Researcher: The target is a sigma-70 family RNA polymerase sigma factor from Actinomycetota: MHTEEEIQRAAKLAEASDPSGVPMDDTTDLRAIAEAVDRVRAGEARIRELVVLARANGRSWGEIGIALGVSRQAARERFTEKVGT

The starting antibody Fv, numbered sequentially along each chain, is: VH: EVQLQESGPSLVKPSQTLSLTCSVTGDSVSIRLWSWIRKFPGNKLEYMGYIDSDGDTYYHPSLKSRISITRDTSKNQYYLQLNSVTTEDTATYYCASGIFDVWGAGTTVTVSS VL: DIVLTQSPATLSVTPGDSVSLSCRASQSVGSLLHWYQQKSHESPRLLIKYADQLDSGIPSRFSGSGSGTDFTLSINSVETEDFGMYFCQQLYNALRTFGGGTKLEIK

The predicted pose of the binder on its target:
Amino acid sequence: MHTEEEIQRAAKLAEASDPSGVPMDDTTDLRAIAEAVDRVRAGEARIRELVVLARANGRSWGEIGIALGVSRQAARERFTEKVGT
Amino acid sequence: EVQLQESGPSLVKPSQTLSLTCSVTGDSVSIRLWSWIRKFPGNKLEYMGYIDSDGDTYYHPSLKSRISITRDTSKNQYYLQLNSVTTEDTATYYCASGIFDVWGAGTTVTVSS
Amino acid sequence: DIVLTQSPATLSVTPGDSVSLSCRASQSVGSLLHWYQQKSHESPRLLIKYADQLDSGIPSRFSGSGSGTDFTLSINSVETEDFGMYFCQQLYNALRTFGGGTKLEIK
């Protein structure tokens, strides 16, 4: 998870480039990666919320697996709370 | 109109197996999630577990070693089996749909010598 | 385990009073909380689903509110048929635990 502080720090590193015409390290590519990771994590959190709702609505793991593009067992294993072992 | 009806013995001896049947009419046991719940003396409800339309089950952790929930789609029934009962298993047992809008009437089971 | 704590345990009222029943979850359950009424010798009856949705056929004097950890069932102008037990239930995880109940009784 990237916080706003982490994003601001990445932006400041990119601005550390010397504007007098000699390029220094430009971290725009690293910031783009970080932003993409954040969007993936947000999407995964949303999927988890929707799976929880689907189970509360009585949907089977097979139905959820079809929506996720995975097997019934894979859906169940990913989202079922594991009992301590 | 969906209806659920529990059936089984009203008296079971300690250490024996409690077996209950839920008969479902007006809906198919193969397309929904189906639950067992029990109510102890003292008005405490305990969720026991479910069987879903794929046959996947979930069981209350304290019961997991002794509980089984199964179904027979040709009879449109699902079942509760609770092994090694004690007097602490005395309760009214309910079957219910997985969204809990329909409940059976309940069946009282006493565990006594 | 998600523990649901209902309060008060008993509520004594006169018909016509308006009351509120509390259910508090030990962790967030979002809006995945149902309310039930159970009268003596009857099965539980679903009243409110998903925190604030009145189930079909339930009188409009019943309403629900809350999200996360704090939930309220309200009965506006209690009628004599409303006396009995009230339970909350979370559906956030598979265990689907119930609260300990509130008994609504005539004063």

Modeller: Every structure and binding outcome here is predicted, and none is measured.

Researcher: Is there any binding benefit from heavy L33->R/D54->Q/I99->L?

Modeller: None, it's a predicted liability, so the starting design remains the parent. There, heavy L33 rests against target G58 and heavy I99 against target N57. Heavy D54 hydrogen-bonds to the target's S60 and G62 backbone and lies against its R72. The mutant has no reliable pose. A longer, uncharged glutamine may fit that site poorly, but any of the replacements could be responsible.

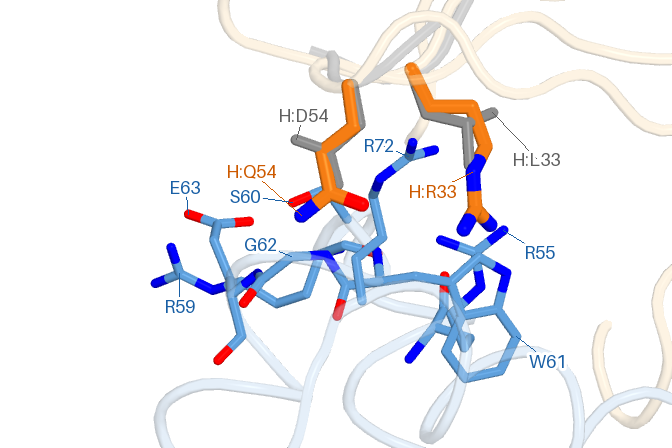
Heavy D54->Q/L33->R overlaid on the parent's pose near target R55, S60, G62 and R72, with old side chains gray, new ones orange and target residues blue. Here and below, any dashes link polar atoms that lie close in one sampled model; some don't hold up in repeat predictions, and the text doesn't count them.

Researcher: Will heavy G98->A with light G30->S let the binder engage the target more strongly?

Modeller: Yes, more strongly in the prediction, and this becomes the parent. Heavy G98 only grazes target A56, while alanine also brushes target N57 and G58. Light position 30 has no stable contact either way. Elsewhere, heavy D54 gains a hydrogen bond to the target's W61 backbone, and heavy D56 loses its packing against target R72 but keeps the salt bridge. The added methyl may fill a small gap, though its effect isn't isolated.

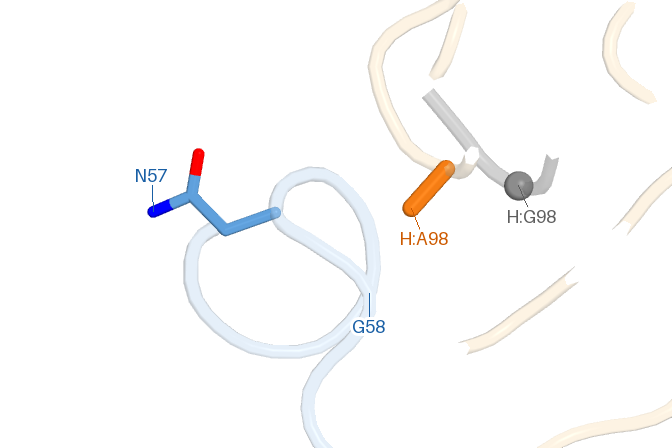
Heavy G98->A beside target N57 and G58.

Researcher: How does heavy D54->S with light Y50->H/N93->Q alter the interaction?

Modeller: The modelled interaction is diminished, and the parent stays. Its heavy D54 bonds to the target's S60 to G62 stretch, while light Y50 lies against target L53 and hydrogen-bonds to N57. Light N93 has no lasting contact. The mutant can't be placed confidently, but serine and histidine may fall short of the partners that aspartate and tyrosine reach.

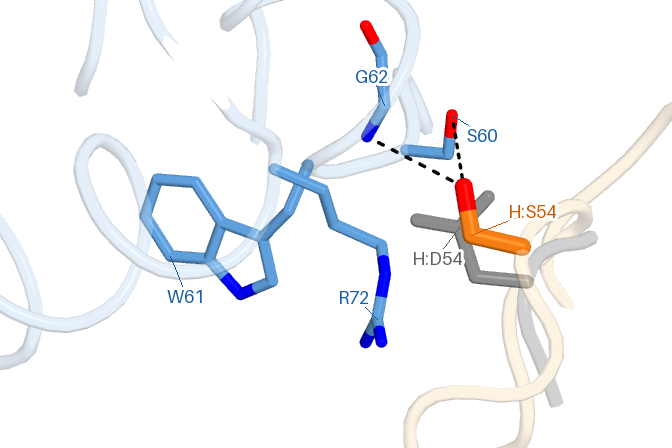
Heavy D54->S with target S60, W61, G62 and R72.

Researcher: Describe how the mutant with heavy D54->V and light Y50->R binds compared with the parent.

Modeller: It is predicted to bind far more weakly and is dropped. No dependable pose emerges. Valine's side chain cannot accept the hydrogen bonds that heavy D54 does, and arginine puts a flexible, charged chain where the ring of light Y50 meets target L53. Either could be costly.

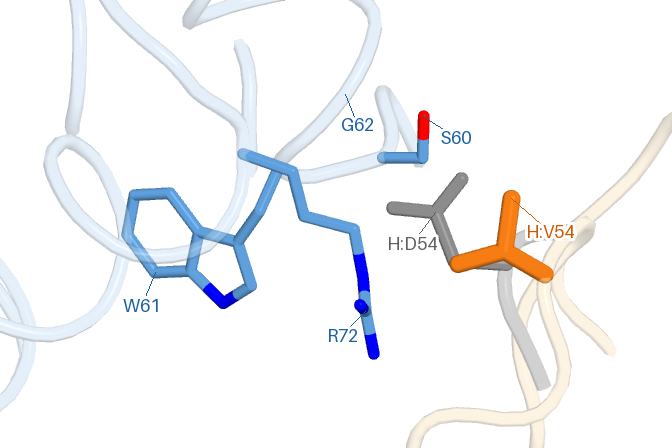
Heavy D54->V overlaid on the parent's pose, with target S60, W61, G62 and R72.

Researcher: Does heavy S53->N/A98->T reduce affinity for the target?

Modeller: Yes, predicted affinity decreases, so the parent is kept. Heavy S53 just brushes target S60 and E63, as heavy A98 does target A56 to G58. The new contacts are uncertain. Both replacements add bulk, so one or both sites may be short of room.

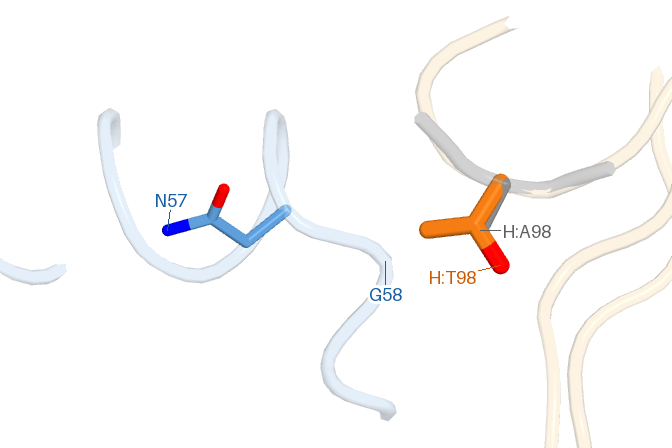
Heavy A98->T next to target N57 and G58.

Researcher: Does binding gain anything from heavy D54->L/D56->E with light N93->L?

Modeller: No, it's a large predicted liability and isn't kept. The parent's heavy D56 forms salt bridges with target R72 and R76, while light N93 has no regular partner. The mutant's placement is unresolved. Glutamate keeps the charge but may overreach, and leucine gives up the polar bonds of heavy D54, so this doesn't show whether glutamate alone is tolerated.

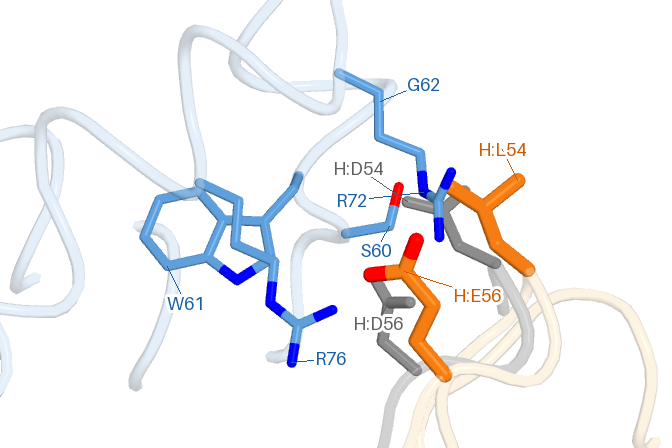
Heavy D54->L/D56->E superimposed on the parent's pose near target S60, G62, R72 and R76.

Researcher: Will heavy Y50->T/D56->Y with light L91->R make the binder hold on more strongly?

Modeller: No, far less strongly by prediction, and the parent stands. Heavy Y50 hydrogen-bonds to target R55, heavy D56 pairs with target R72 and R76, and light L91 sits against target A56. There is no trustworthy pose for the mutant. Removing an acid and adding a positive charge plausibly works against this arginine-rich surface, and threonine may not reach target R55.

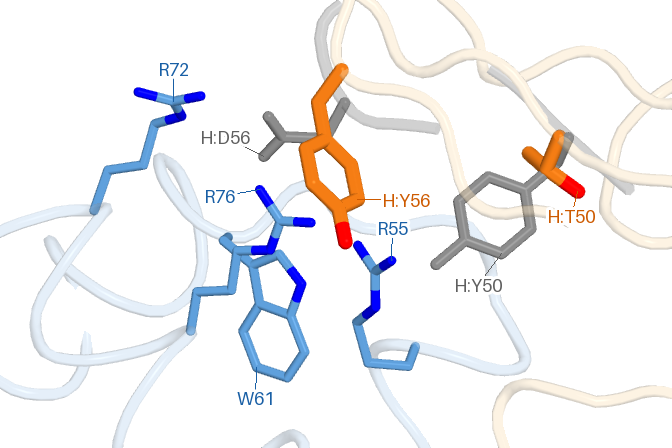
Heavy D56->Y/Y50->T overlaid on the parent's pose, with target R55, W61, R72 and R76.

Researcher: State how heavy L33->E with light L91->I/Y92->G changes the interaction.

Modeller: The computed interaction is greatly diminished, so none of these is retained. In the parent, heavy L33, light L91 and light Y92 lie against target G58, A56 and V52 respectively. The new contacts can't be assigned, but adding a charge, moving a branch and removing a ring could each disturb that nonpolar packing.

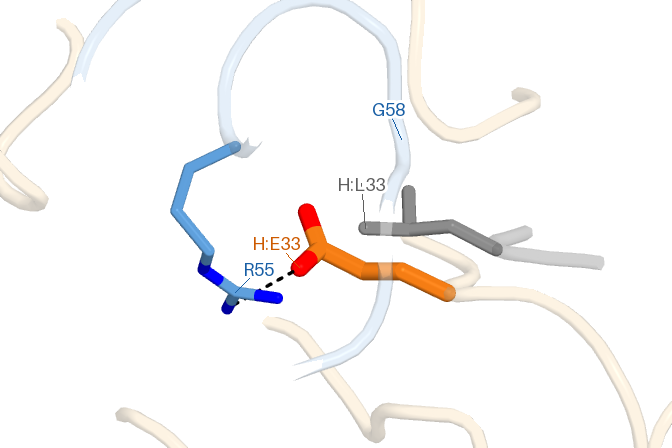
Heavy L33->E near target R55 and G58.

Researcher: How does heavy R32->T/I99->T with light L32->F bind relative to the parent?

Modeller: It is expected to bind more tightly and becomes the parent. Light L32 contacts target V52, L53 and A56, whereas phenylalanine covers E49, V52 and L53 on the same helix. Light S30 gains a hydrogen bond to target E49 and light Y50 settles against target A56, while light Y92 eases off target V52. Heavy T99 keeps isoleucine's contact with target N57, and heavy T32 grazes target G58, where arginine had no stable contact. The broad ring may suit the helix face, though the heavy replacements could contribute too.

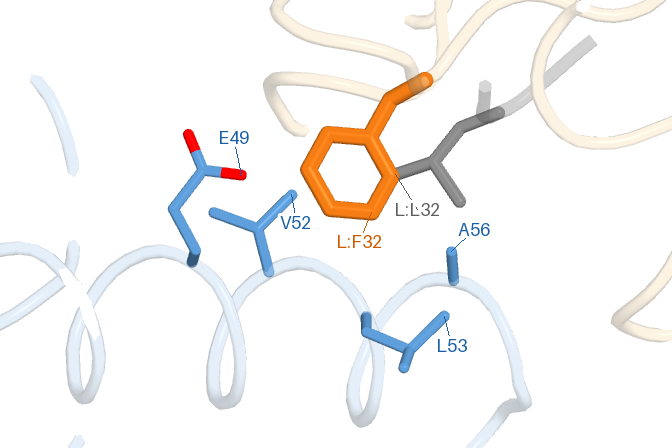
Light L32->F with target E49, V52, L53 and A56.

Researcher: Does heavy T99->F with light Y92->G lower affinity?

Modeller: Yes, predicted affinity falls sharply, and the parent is unchanged. Heavy T99 sits against target N57, and light Y92 only skims target E49 and V52. With no reliable pose, I can only infer that phenylalanine is too bulky there or that glycine loosens the light chain's loop.

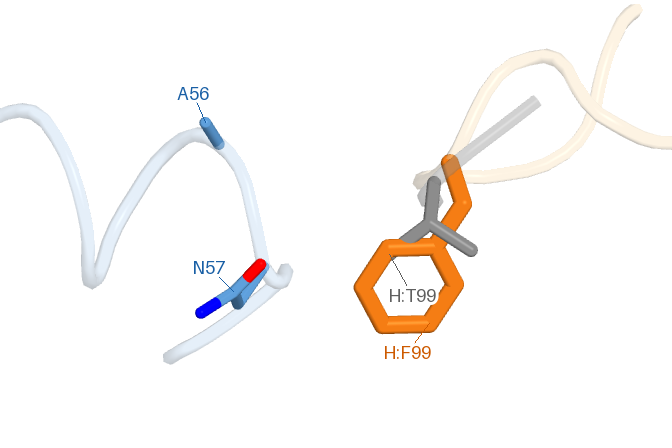
Heavy T99->F beside target A56 and N57.

Researcher: Any binding benefit from heavy L33->P with light F32->V/R96->M?

Modeller: None, it's a major predicted liability and is set aside. The mutant's arrangement is uncertain. Methionine likely forfeits the hydrogen bond from light R96 to the target's R55 backbone, valine offers the helix less surface than light F32, and proline may distort the loop where heavy L33 meets target G58.

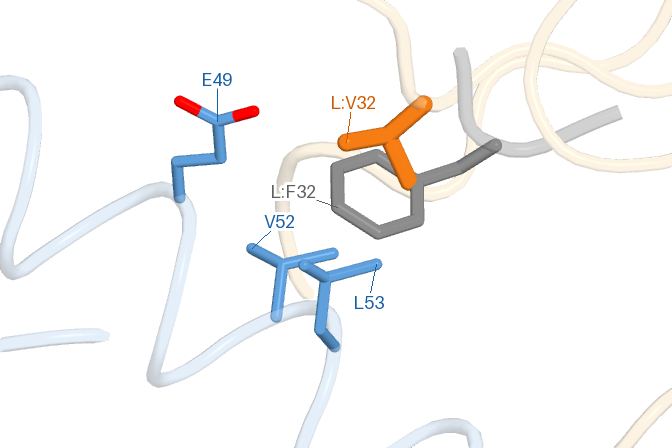
Light F32->V with target E49, V52 and L53.

Researcher: Will light S30->G/F32->L let the binder engage more strongly?

Modeller: No, less strongly in the model, so serine and phenylalanine stay. Both replacements restore starting residues. Glycine loses the hydrogen bond to target E49, and leucine keeps target V52 and L53 but misses E49. Light Y50 also loses its packing with target A56, though light Y92 regains target V52. The parent's pair appears to help, probably through target E49, but their shares can't be separated.

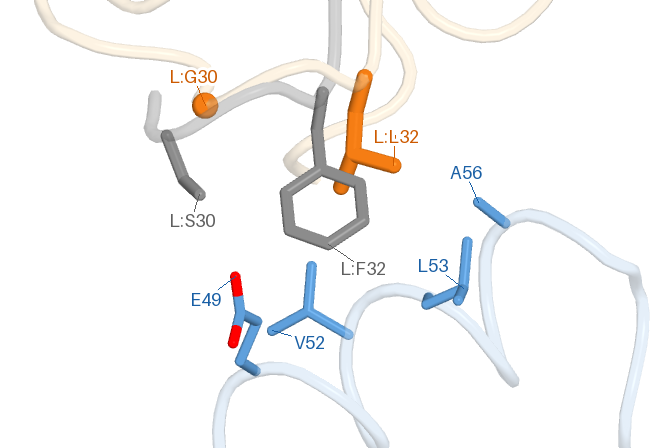
Light S30->G/F32->L near target E49, V52, L53 and A56.

Researcher: What does heavy S53->G with light N93->T do to the interaction?

Modeller: The predicted interaction is enhanced, making this the parent. Heavy S53 brushes target S60 and E63, and glycine brushes only S60. Light N93 by now grazes target E81, while threonine has no stable contact. Light F32 also stops packing against target E49. These contacts don't explain the gain.

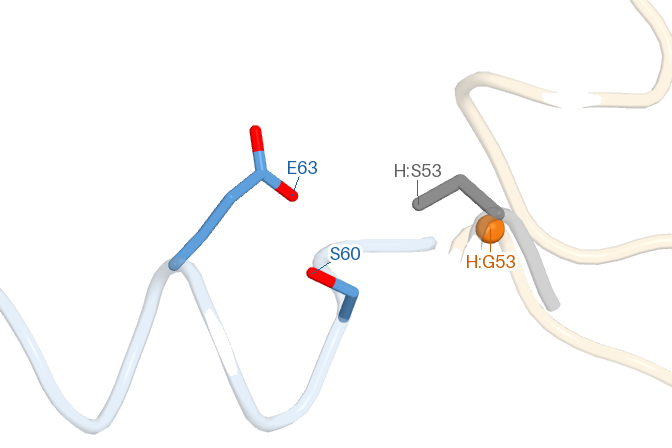
Heavy S53->G beside target S60 and E63.

Researcher: Describe how heavy G53->F/A98->V binds compared with the parent.

Modeller: It binds far more weakly by prediction and is discarded. Heavy G53 and A98 lightly touch the target at S60 and at A56 to G58 respectively, and the mutant has no convincing pose. Enlarging both positions again fares badly, which suggests crowding without showing where.

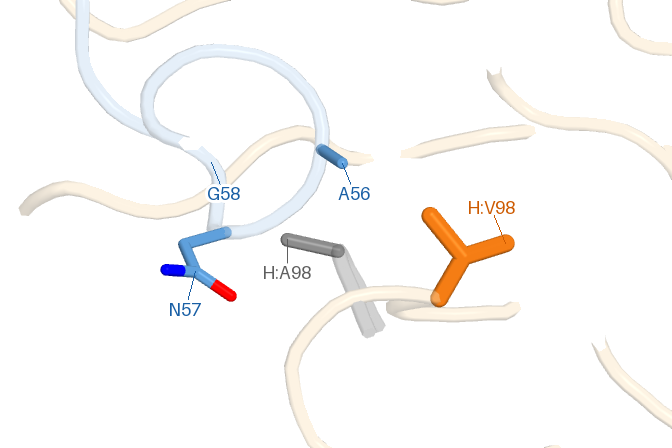
Heavy A98->V overlaid on the parent's pose near target A56, N57 and G58.

Researcher: Does heavy D54->G/D56->F/T99->V reduce affinity?

Modeller: Yes, computed affinity drops steeply, and the parent holds. The new contacts are unresolved, but the mutant lacks the carboxylates that engage target S60 to G62, R72 and R76. That seems a likelier cause than exchanging threonine for similarly sized valine beside target N57.

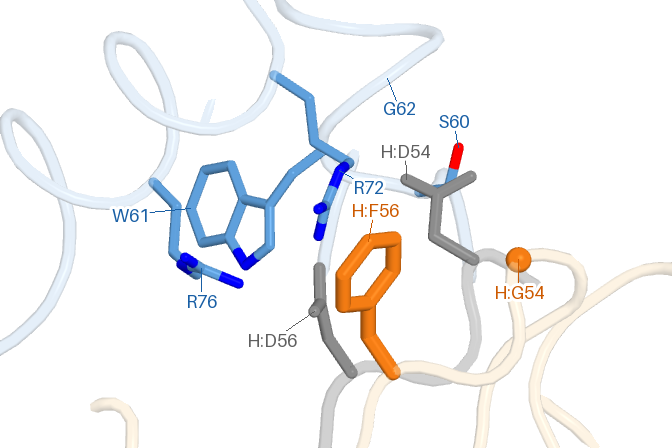
Heavy D54->G/D56->F superimposed on the parent's pose, with target S60, G62, R72 and R76.

Researcher: Is there any benefit from heavy F100->G with light D52->N/A94->E?

Modeller: Yes, a predicted binding benefit, and all three are carried forward. Light A94 has no stable contact, whereas glutamate forms a salt bridge with target R55 and rests against target T80. The other two positions have no steady partner before or after. Heavy D52 gains packing with target S60, and heavy D54 loses its bond to the target's W61 backbone. The new charge pair is a plausible cause, though it isn't isolated.

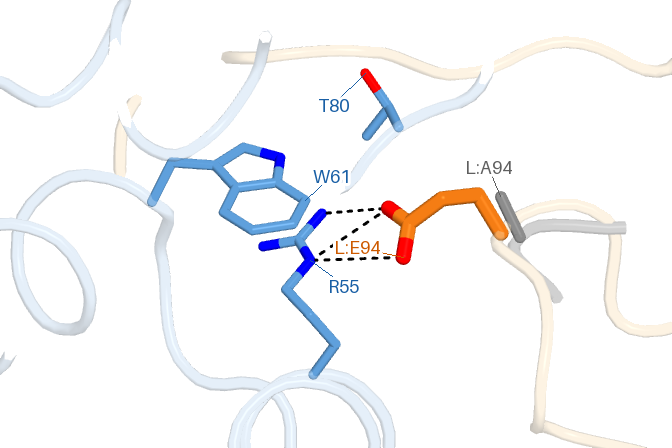
Light A94->E with target R55, W61 and T80.

Researcher: Which design is best overall?

Modeller: That last mutant, which is predicted to bind far better than the start, with moderate confidence in its interface. It carries heavy R32->T/S53->G/G98->A/I99->T/F100->G and light G30->S/L32->F/D52->N/N93->T/A94->E.

Its sequence is: VH: EVQLQESGPSLVKPSQTLSLTCSVTGDSVSITLWSWIRKFPGNKLEYMGYIDGDGDTYYHPSLKSRISITRDTSKNQYYLQLNSVTTEDTATYYCASATGDVWGAGTTVTVSS VL: DIVLTQSPATLSVTPGDSVSLSCRASQSVSSFLHWYQQKSHESPRLLIKYANQLDSGIPSRFSGSGSGTDFTLSINSVETEDFGMYFCQQLYTELRTFGGGTKLEIK

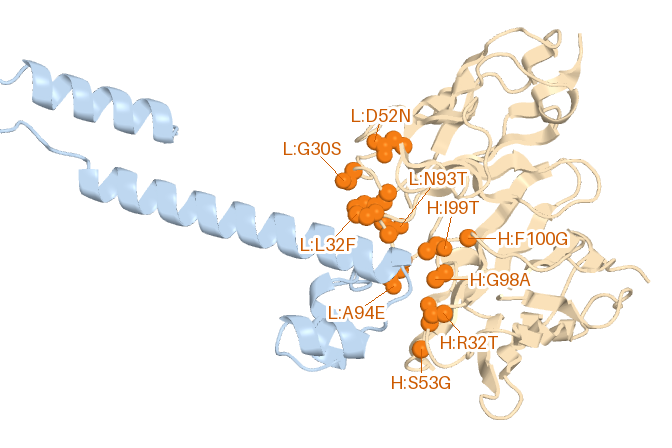
The whole final complex, with the target pale blue, the binder pale orange and side chains that differ from the start as orange spheres.

Researcher: What does this target want from a binder?

Modeller: The predictions favor acids facing its arginines: heavy D52 and light E94 at target R55, and heavy D56 at target R72 and R76. They also favor a short hydrogen-bond acceptor, heavy D54, at target S60 and G62. Heavy Y50 and light R96 add hydrogen bonds to target R55.

Along the target's E49 to N57 helix, they favor aromatic and nonpolar side chains at light F32, Y50, L91 and Y92, with small polar light S30 bonding to target E49. Heavy T32 and L33 meet target G58, and compact heavy T99 sits against target N57.

They argue against replacing heavy D54 or D56, adding bulk at heavy G53, A98 or T99, and stripping away the light chain's rings or putting arginine at light 50 or 91. Every mutant combines replacements, so each single-position preference remains an inference.